Side-chain edits in a minibinder designed against RuvC

A loop glycine is the most distinctive residue of this site on the bacterial crossover junction endodeoxyribonuclease RuvC, since its lack of a side chain leaves the backbone open to close approach. Every effect on binding described here is a prediction, and the structures too are computed rather than measured.

Target sequence: MNDTANQACLPRIVRRAALGKPPGRRYTLAVRIMGIDPGYHRCGFGVLEGAAGAVRVLGSGVIQTEAGRPLCERLNHLAQELDAQLLKWRPDGVAVEEIFFTKNAKTAIGVAQARGVVLQRCASGSLPVHEYAPTMVKSQLTGNGRADKKQVEFMVRKFVELNDEKRLDDELDAIAVALCHSQRMDVPEVLR

Starting minibinder, 90 residues: DLKKAIKAAKKEVKEEAAELDKDQKKGFRKRFKKAEKKYEELKADAEDEDIKEELELLYIDTLIAQQAMIRAWKELQDYLSGKGKGKKKQ

Predicted complex (target, then binder):
């Protein structure tokens, strides 16, 4: 936890762990969100945990499938690896970027197929899924819906303690959508 | 007391937001109003003082997060200006 915040005008926040055991995650002290950047060749994921105002990365990675394999086998591999990650991290919810068709329809189809697998596996596990348009992710993180990846990365690093490990763009994109969701979780979205 | 903390946090967030550009102000206003409206709705429905206290603490955390977001947006703007990529407009 970083001590550099200016808190002279605000009382020190009592950690919610001191409030006992909230029933059924109604008053969750730490929310674990897995962000997913879908793709059937490479599918990035990132797991964040924290309370409002401070989050950290618990882990991240990329699920890769072998080029040249039949589509059904690649999608099944994606599903199996996603299940393993969902079991490992046990997130409270999943954040996924919405598909936005741009220049290449072939790429968009592959992303849509992989995204379908992601959504189905989350539903199978009764995990809440939260979807964000790419412009919403950028707008939330940078204040500008047309921000480039460098600007998004700058903001991710300001809010999330990242270690010195190299990360693939797919991992950073997954962390960004998770961070977007975490920052959009205000009082109403924490309480059910 | 938590009511004073909320009032102070709201004032600080609004003061910091005054320096944002148009697009950032729009995003901030949306989030600020949404959080405030939902907080007031939940507070009005709460019957238990422990729940009310948890709502106050949670709202304070939300306001602190908004303040951090605004400060980071300003740092991004400074970063871009210092790198010479996006000189500020007149």

The binder meets the target through its second and third helices. At the start, its Gln24 and Trp73 flank that glycine, target Gly143. The end of helix 3 covers target Phe154, Met155 and Phe159, while binder Leu42, Leu55 and Leu58 lie along the patch formed by target Val187 and Leu191. Each step edits the best binder so far, called the reference.

Step 1. E75P+L76F alters helix 3, where Glu75 touches target Phe154 and forms a salt bridge with Lys158, and Leu76 sits among target Thr142, Gln151, Phe154 and Met155. The pair is predicted to be damaging and is dropped. The edited binder cannot be placed reliably on the target. Proline may distort the helix and phenylalanine may crowd its neighbours, but their effects cannot be separated.

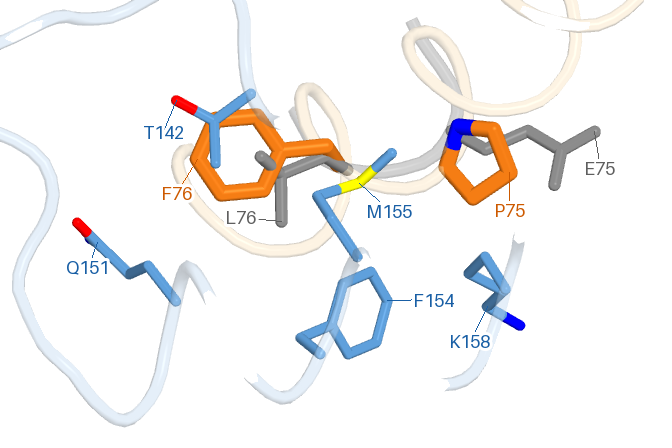
E75P+L76F is shown with the old side chains in gray, the new ones in orange, and target Thr142, Gln151, Phe154, Met155 and Lys158 in blue. These views use one predicted model apiece and draw its polar contacts as dashes; only those that persist from model to model count as bonds in the text.

Step 2. W73V replaces a helix 3 tryptophan that hydrogen-bonds to the backbone of target Leu141 and rests against Thr142, Gly143 and Met155. The edit is predicted to be tolerated, and the reference stands. Valine only grazes target Thr142 and Met155. As the binder shifts, its Arg31 loses a bond to the backbone of target Gln183, while its Met69 reaches target Leu141, which may compensate.

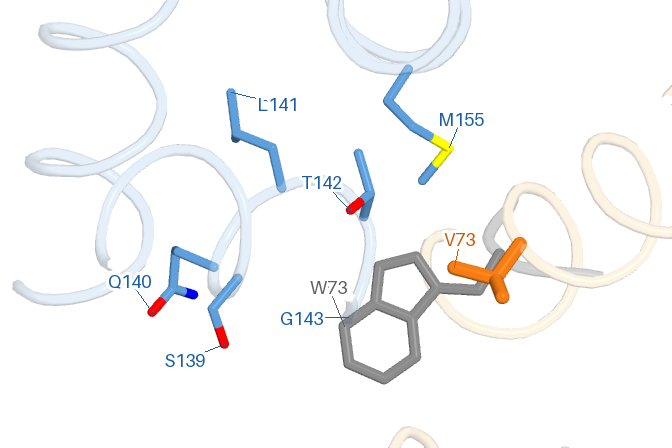
W73V is shown with target Leu141, Thr142, Gly143 and Met155.

Step 3. W73R+L76I changes the same tryptophan together with the leucine facing target Gln151, Phe154 and Met155. This combination is predicted to destabilize the complex and is set aside. No dependable binding geometry emerges. A charge near nonpolar surface or a β-branched residue in the helix could be responsible, though neither edit is isolated.

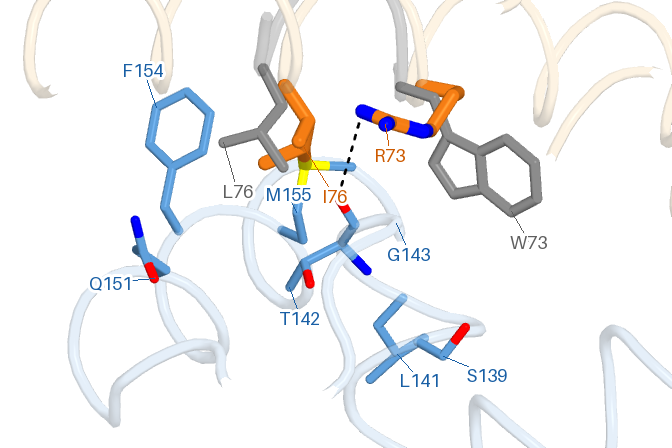
W73R+L76I appears beside target Leu141, Thr142, Gly143, Gln151, Phe154 and Met155.

Step 4. G27S adds a small side chain to helix 2, where the glycine has no consistent contact with the target. The edit is predicted to be advantageous and enters the reference. Serine brushes target Ser139, the binder shifts, and its Leu58 leaves target Val187. So light a contact hardly explains the gain, although replacing a flexible glycine may steady the helix.

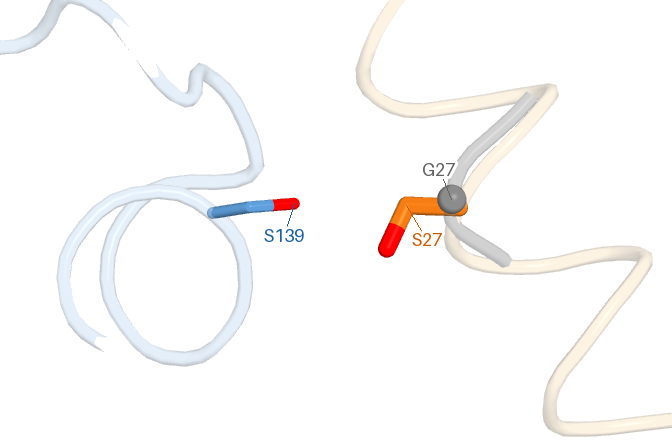
G27S is shown near target Ser139.

Step 5. A72E puts an acid in helix 3, where alanine lies against target Met155 and Phe159. It is predicted to stabilize the complex and is carried forward. Glutamate retains only the Phe159 contact, but the binder moves: its Asp23 meets target Asn144, its Ser27 meets target Gly143, and its Arg31 hydrogen-bonds to target Ser139. Binder Lys34 also draws away from the like-charged target Arg184. This reseating probably outweighs the packing lost at target Leu191.

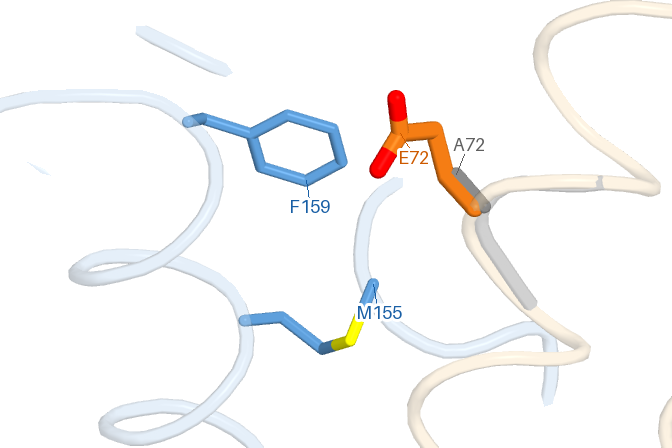
A72E is shown with target Met155 and Phe159, the old binder overlaid on the new pose.

Step 6. I64V shortens a helix 3 residue that has no regular partner on the target. The change is predicted to be neutral and is not kept. Valine likewise makes no lasting contact, so the missing methyl group presumably matters little.

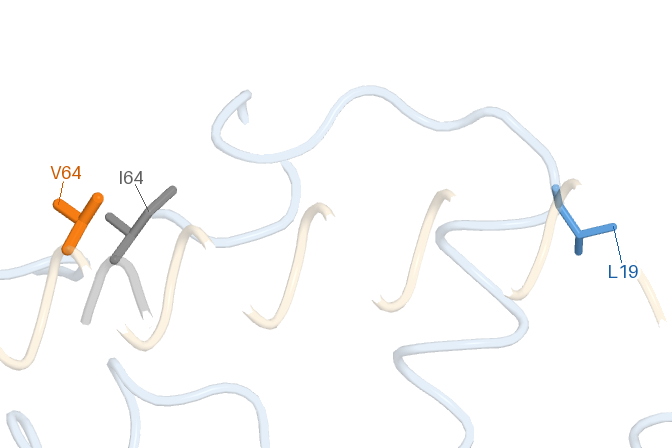
I64V is drawn with target Leu19.

Step 7. D23H exchanges a helix 2 aspartate that rests on target Asn144. Histidine is predicted to be tolerated, leaving the reference as it is. It touches the same asparagine, which suggests that this contact does not require a negative charge.

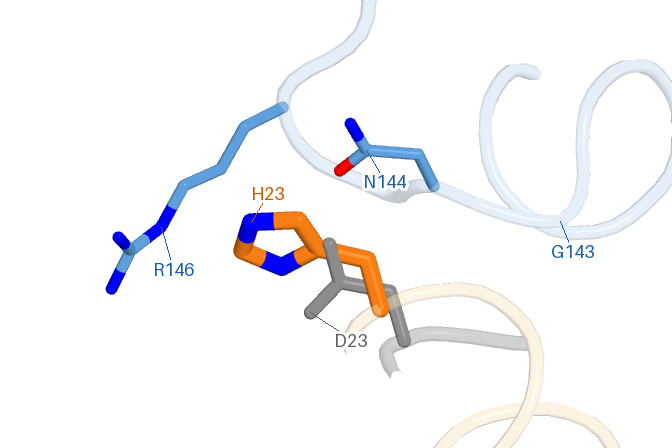
D23H appears beside target Gly143, Asn144 and Arg146.

Step 8. W73M replaces the tryptophan, which now hydrogen-bonds to the backbone of target Gln140 and covers Thr142 and Gly143. The edit is predicted to be strongly damaging and is discarded. Methionine preserves the packing but cannot donate the hydrogen bond. The binder shifts, and its Ser27 and Arg31 lose their bonds to target Gly143, Ser139 and Gln140. Since valine is tolerated in step 2, the dependence on tryptophan may belong to the newer binding position.

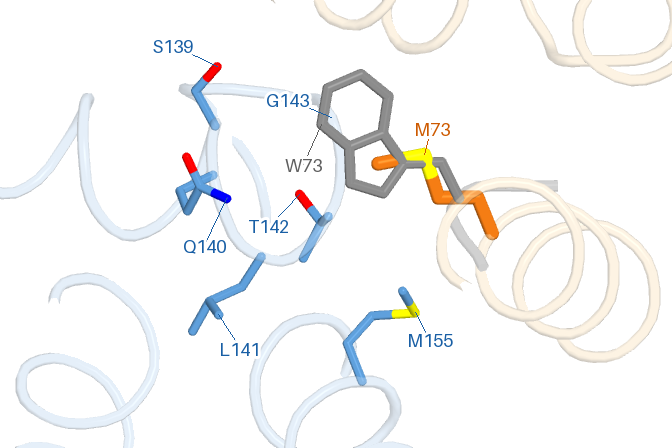
W73M is shown with target Gln140, Leu141, Thr142 and Gly143.

Step 9. L76M alters the leucine set among target Thr142, Gln151, Phe154 and Met155. It is predicted to destabilize the complex, so leucine stays. Methionine reaches the same residues, yet the binder moves. Its Ser27 loses the bond to target Gly143, its Arg31 switches from the side chains of target Ser139 and Gln140 to their backbone, and its Lys34 nears target Arg184. Leucine's shape may help hold the whole interface in register.

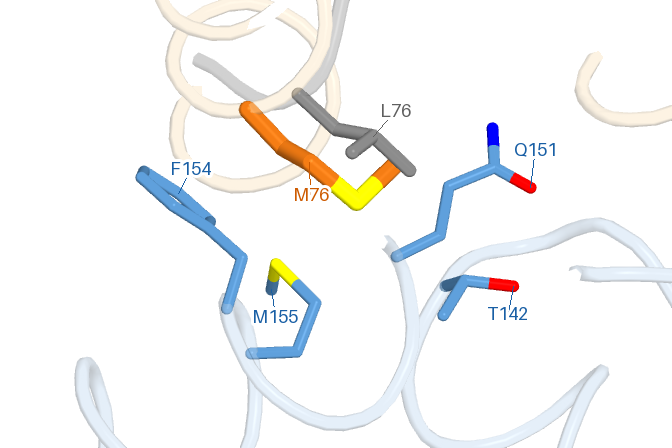
L76M is shown with target Thr142, Gln151, Phe154 and Met155, the old binder overlaid on the new pose.

Step 10. L58G+Y79H edits helix 3, where Leu58 contacts target Ile13 and Pro188, and Tyr79 lies on target Phe154. Together the edits are predicted to be tolerated, and neither is adopted. Glycine only skims target Pro188 and Leu191, while histidine keeps a ring against Phe154. The leucine's packing thus appears dispensable, at least in this pairing.

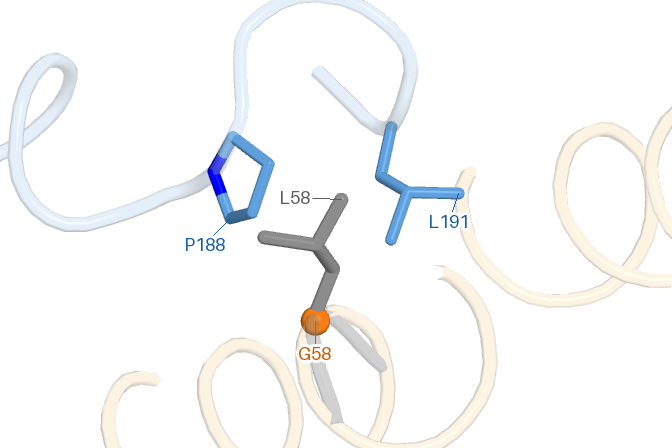
L58G is shown with target Pro188 and Leu191, the old binder overlaid on the new pose.

Step 11. L58Y places an aromatic ring where leucine touches target Ile13 and Pro188. Predicted to be advantageous, it joins the reference. Tyrosine contacts target Leu19, Pro22 and Pro188 and hydrogen-bonds to the backbone of Gly20. Binder Leu42 and Glu47 also engage target Val14, and Glu47 forms a salt bridge with target Arg15. The gain plausibly comes from this wider hold on the target's N-terminal segment.

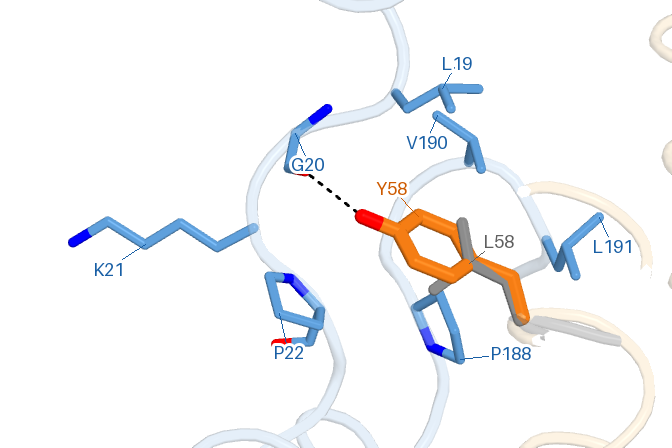
L58Y is shown with target Leu19, Gly20, Pro22 and Pro188, the old binder overlaid on the new pose.

Step 12. M69H replaces a helix 3 methionine in marginal contact with target Gln140. The edit is predicted to destabilize the complex severely and is not retained. Histidine bonds to the backbone of target Gln140 and touches Phe159. However, in the shifted binder, Arg31 loses its bonds to target Ser139 and Gln140, and Lys34 approaches target Arg184. These changes probably cost more than the local contacts provide.

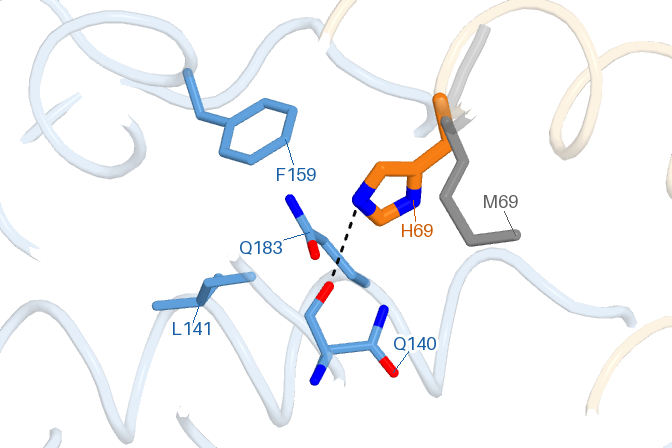
M69H appears with target Gln140, Leu141, Phe159 and Gln183.

Step 13. K34R swaps one basic residue for another in helix 2, where lysine lies against target Arg192. It is predicted to be highly damaging, and lysine remains. The new arginine sits near target Arg184, and binder Ser27 and Arg31 lose their previous hydrogen bonds, although Arg31 finds the backbone of target Gln140. Charge repulsion is a plausible cause of the shift.

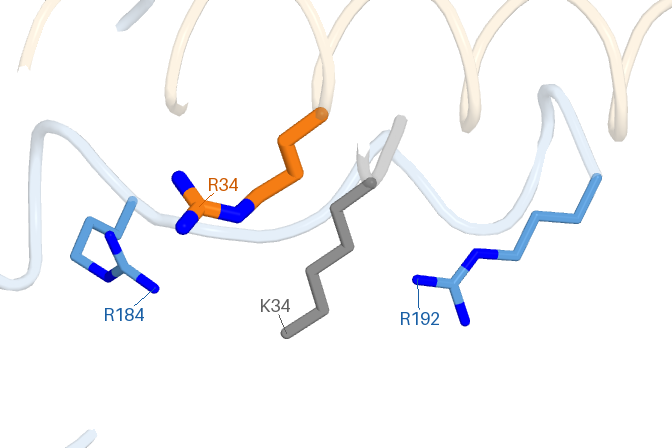
K34R is shown with target Arg184 and Arg192.

Step 14. L42F enlarges a helix 2 leucine that contacts target Val14 and Val190. A large destabilization is predicted, and the edit is dropped. Phenylalanine settles on target Pro188 instead. Binder Lys38 gains a salt bridge with target Asp186, but binder Asp23, Ser27 and Arg31 lose interactions around the glycine loop, and Lys34 nears target Arg184. The bulkier ring may lever helix 2 out of place.

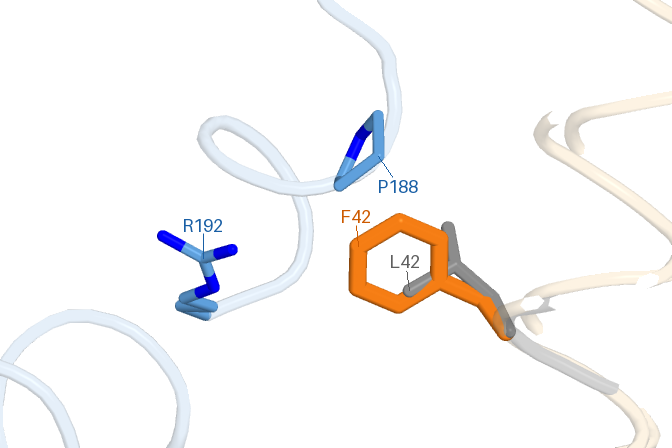
L42F is shown with target Pro188 and Arg192, the old binder overlaid on the new pose.

Step 15. M69H+E75W changes the methionine that grazes target Gln140 and the glutamate salt-bridged to target Lys158. The pair is predicted to stabilize the complex, and both edits are kept. His69 hydrogen-bonds to target Gln140 and Asp186, while Trp75 spreads over target Met155, Lys158 and Phe159. The binder shifts, gaining contacts at target Asp186 and Val190 and giving up those at Val14 and Arg15. Because M69H alone fares so poorly, the tryptophan's nonpolar packing may support a position that suits the histidine. E75W is not tested alone.

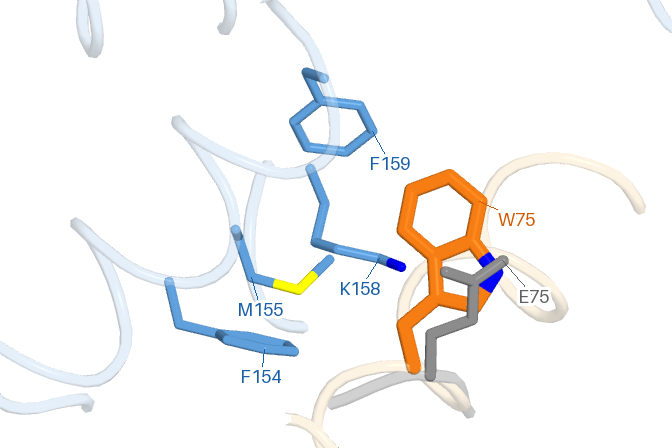
E75W is shown with target Phe154, Met155, Lys158 and Phe159, the old binder overlaid on the new pose.

Step 16. W73M is applied to the updated reference, whose Trp73 still bonds to the backbone of target Gln140 and covers Thr142 and Gly143. It is predicted to be severely damaging and is rejected. Methionine touches target Thr142 and Gly143, but the binder docks differently. As in step 8, the indole and its hydrogen bond seem to anchor the arrangement.

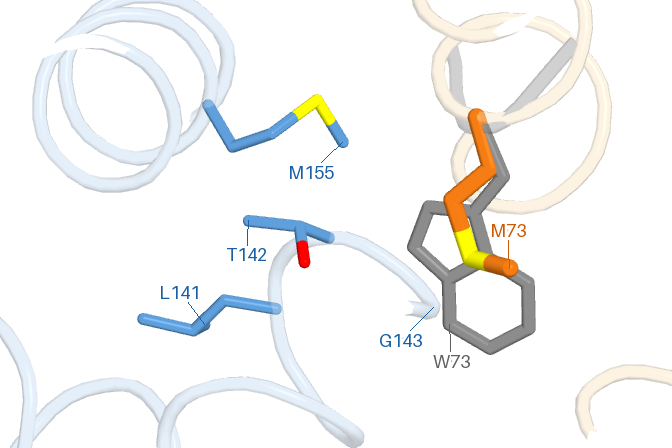
W73M is shown with target Leu141, Thr142, Gly143 and Met155, the old binder overlaid on the new pose.

Step 17. R31N shortens the helix 2 arginine that hydrogen-bonds to target Ser139 and Gln140 while lying near target Arg184. The edit is predicted to destabilize the complex greatly, so arginine is retained. Asparagine touches Gln140 without those bonds, and the binder takes a different orientation. Arginine's reach and hydrogen bonding apparently outweigh any repulsion it incurs.

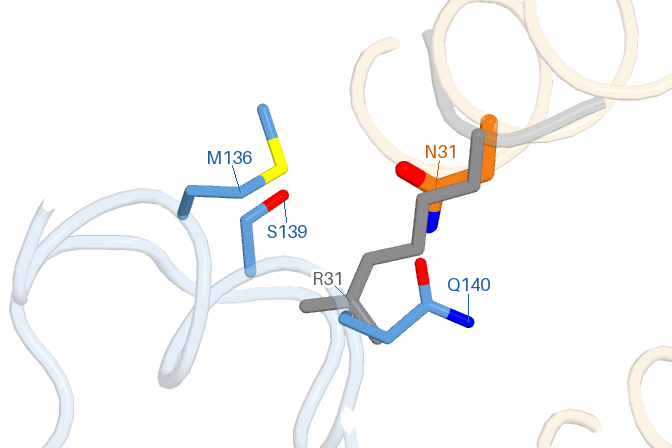
R31N is shown with target Met136, Ser139 and Gln140, the old binder overlaid on the new pose.

Step 18. K34R is made where the lysine now only brushes target Arg192. The edit is predicted to be very damaging, and the reference is unchanged. Arginine again lies near target Arg184, this time in a different binding mode, which supports the repulsion inferred in step 13.

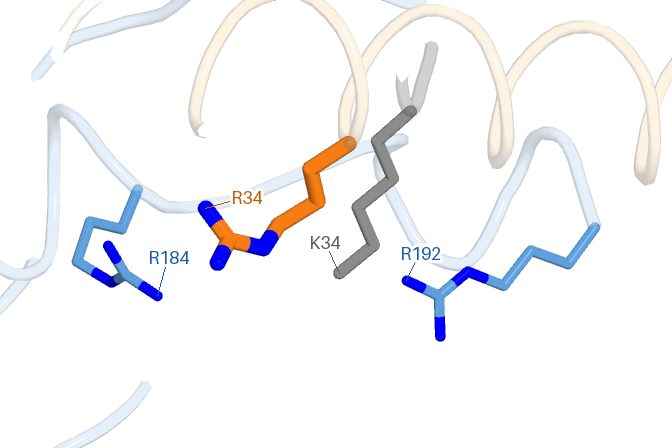
K34R appears beside target Arg184 and Arg192.

The best design is the reference from step 15, carrying G27S+L58Y+M69H+A72E+E75W. It is predicted to form a far more favorable complex than the starting binder, and its interface is modelled with confidence.

Final sequence: DLKKAIKAAKKEVKEEAAELDKDQKKSFRKRFKKAEKKYEELKADAEDEDIKEELELYYIDTLIAQQAHIREWKWLQDYLSGKGKGKKKQ

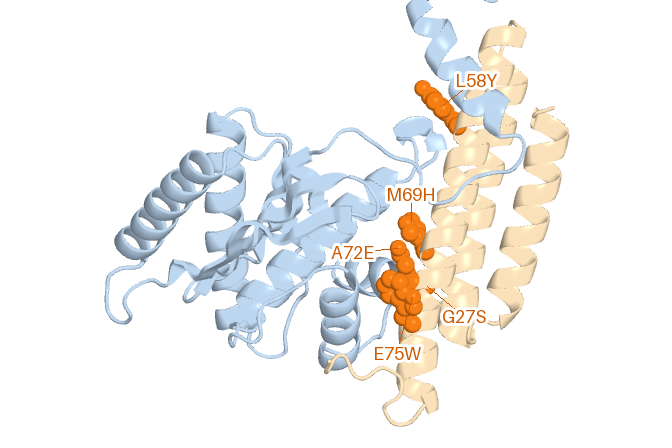
The whole final complex is shown with the target in pale blue, the binder in pale orange, and the side chains that differ from the start as orange spheres.

Around target Ser139 to Gly143, the predictions favor well-placed hydrogen-bonding groups on the binder: a small serine at 27, a long arginine at 31 and a tryptophan at 73, which is replaceable only in the starting design. Histidine at 69 links target Gln140 and Asp186, but is favored only alongside Trp75.

Over target Phe154 to Phe159, they favor broad nonpolar packing from binder Trp75 and Leu76, with Glu72 touching Phe159 and, in the final model, pairing with target Arg25. Near target Pro188 and Val190, they favor tyrosine at binder position 58 and leucine at 42. Positions 23 and 64 accept the substitutions tried.

The predictions disfavor arginine at 34, phenylalanine at 42, asparagine at 31 and methionine at 73 or 76. More generally, they favor adding packing in ways that preserve the hydrogen bonds around the glycine loop and keep binder residue 34 away from target Arg184.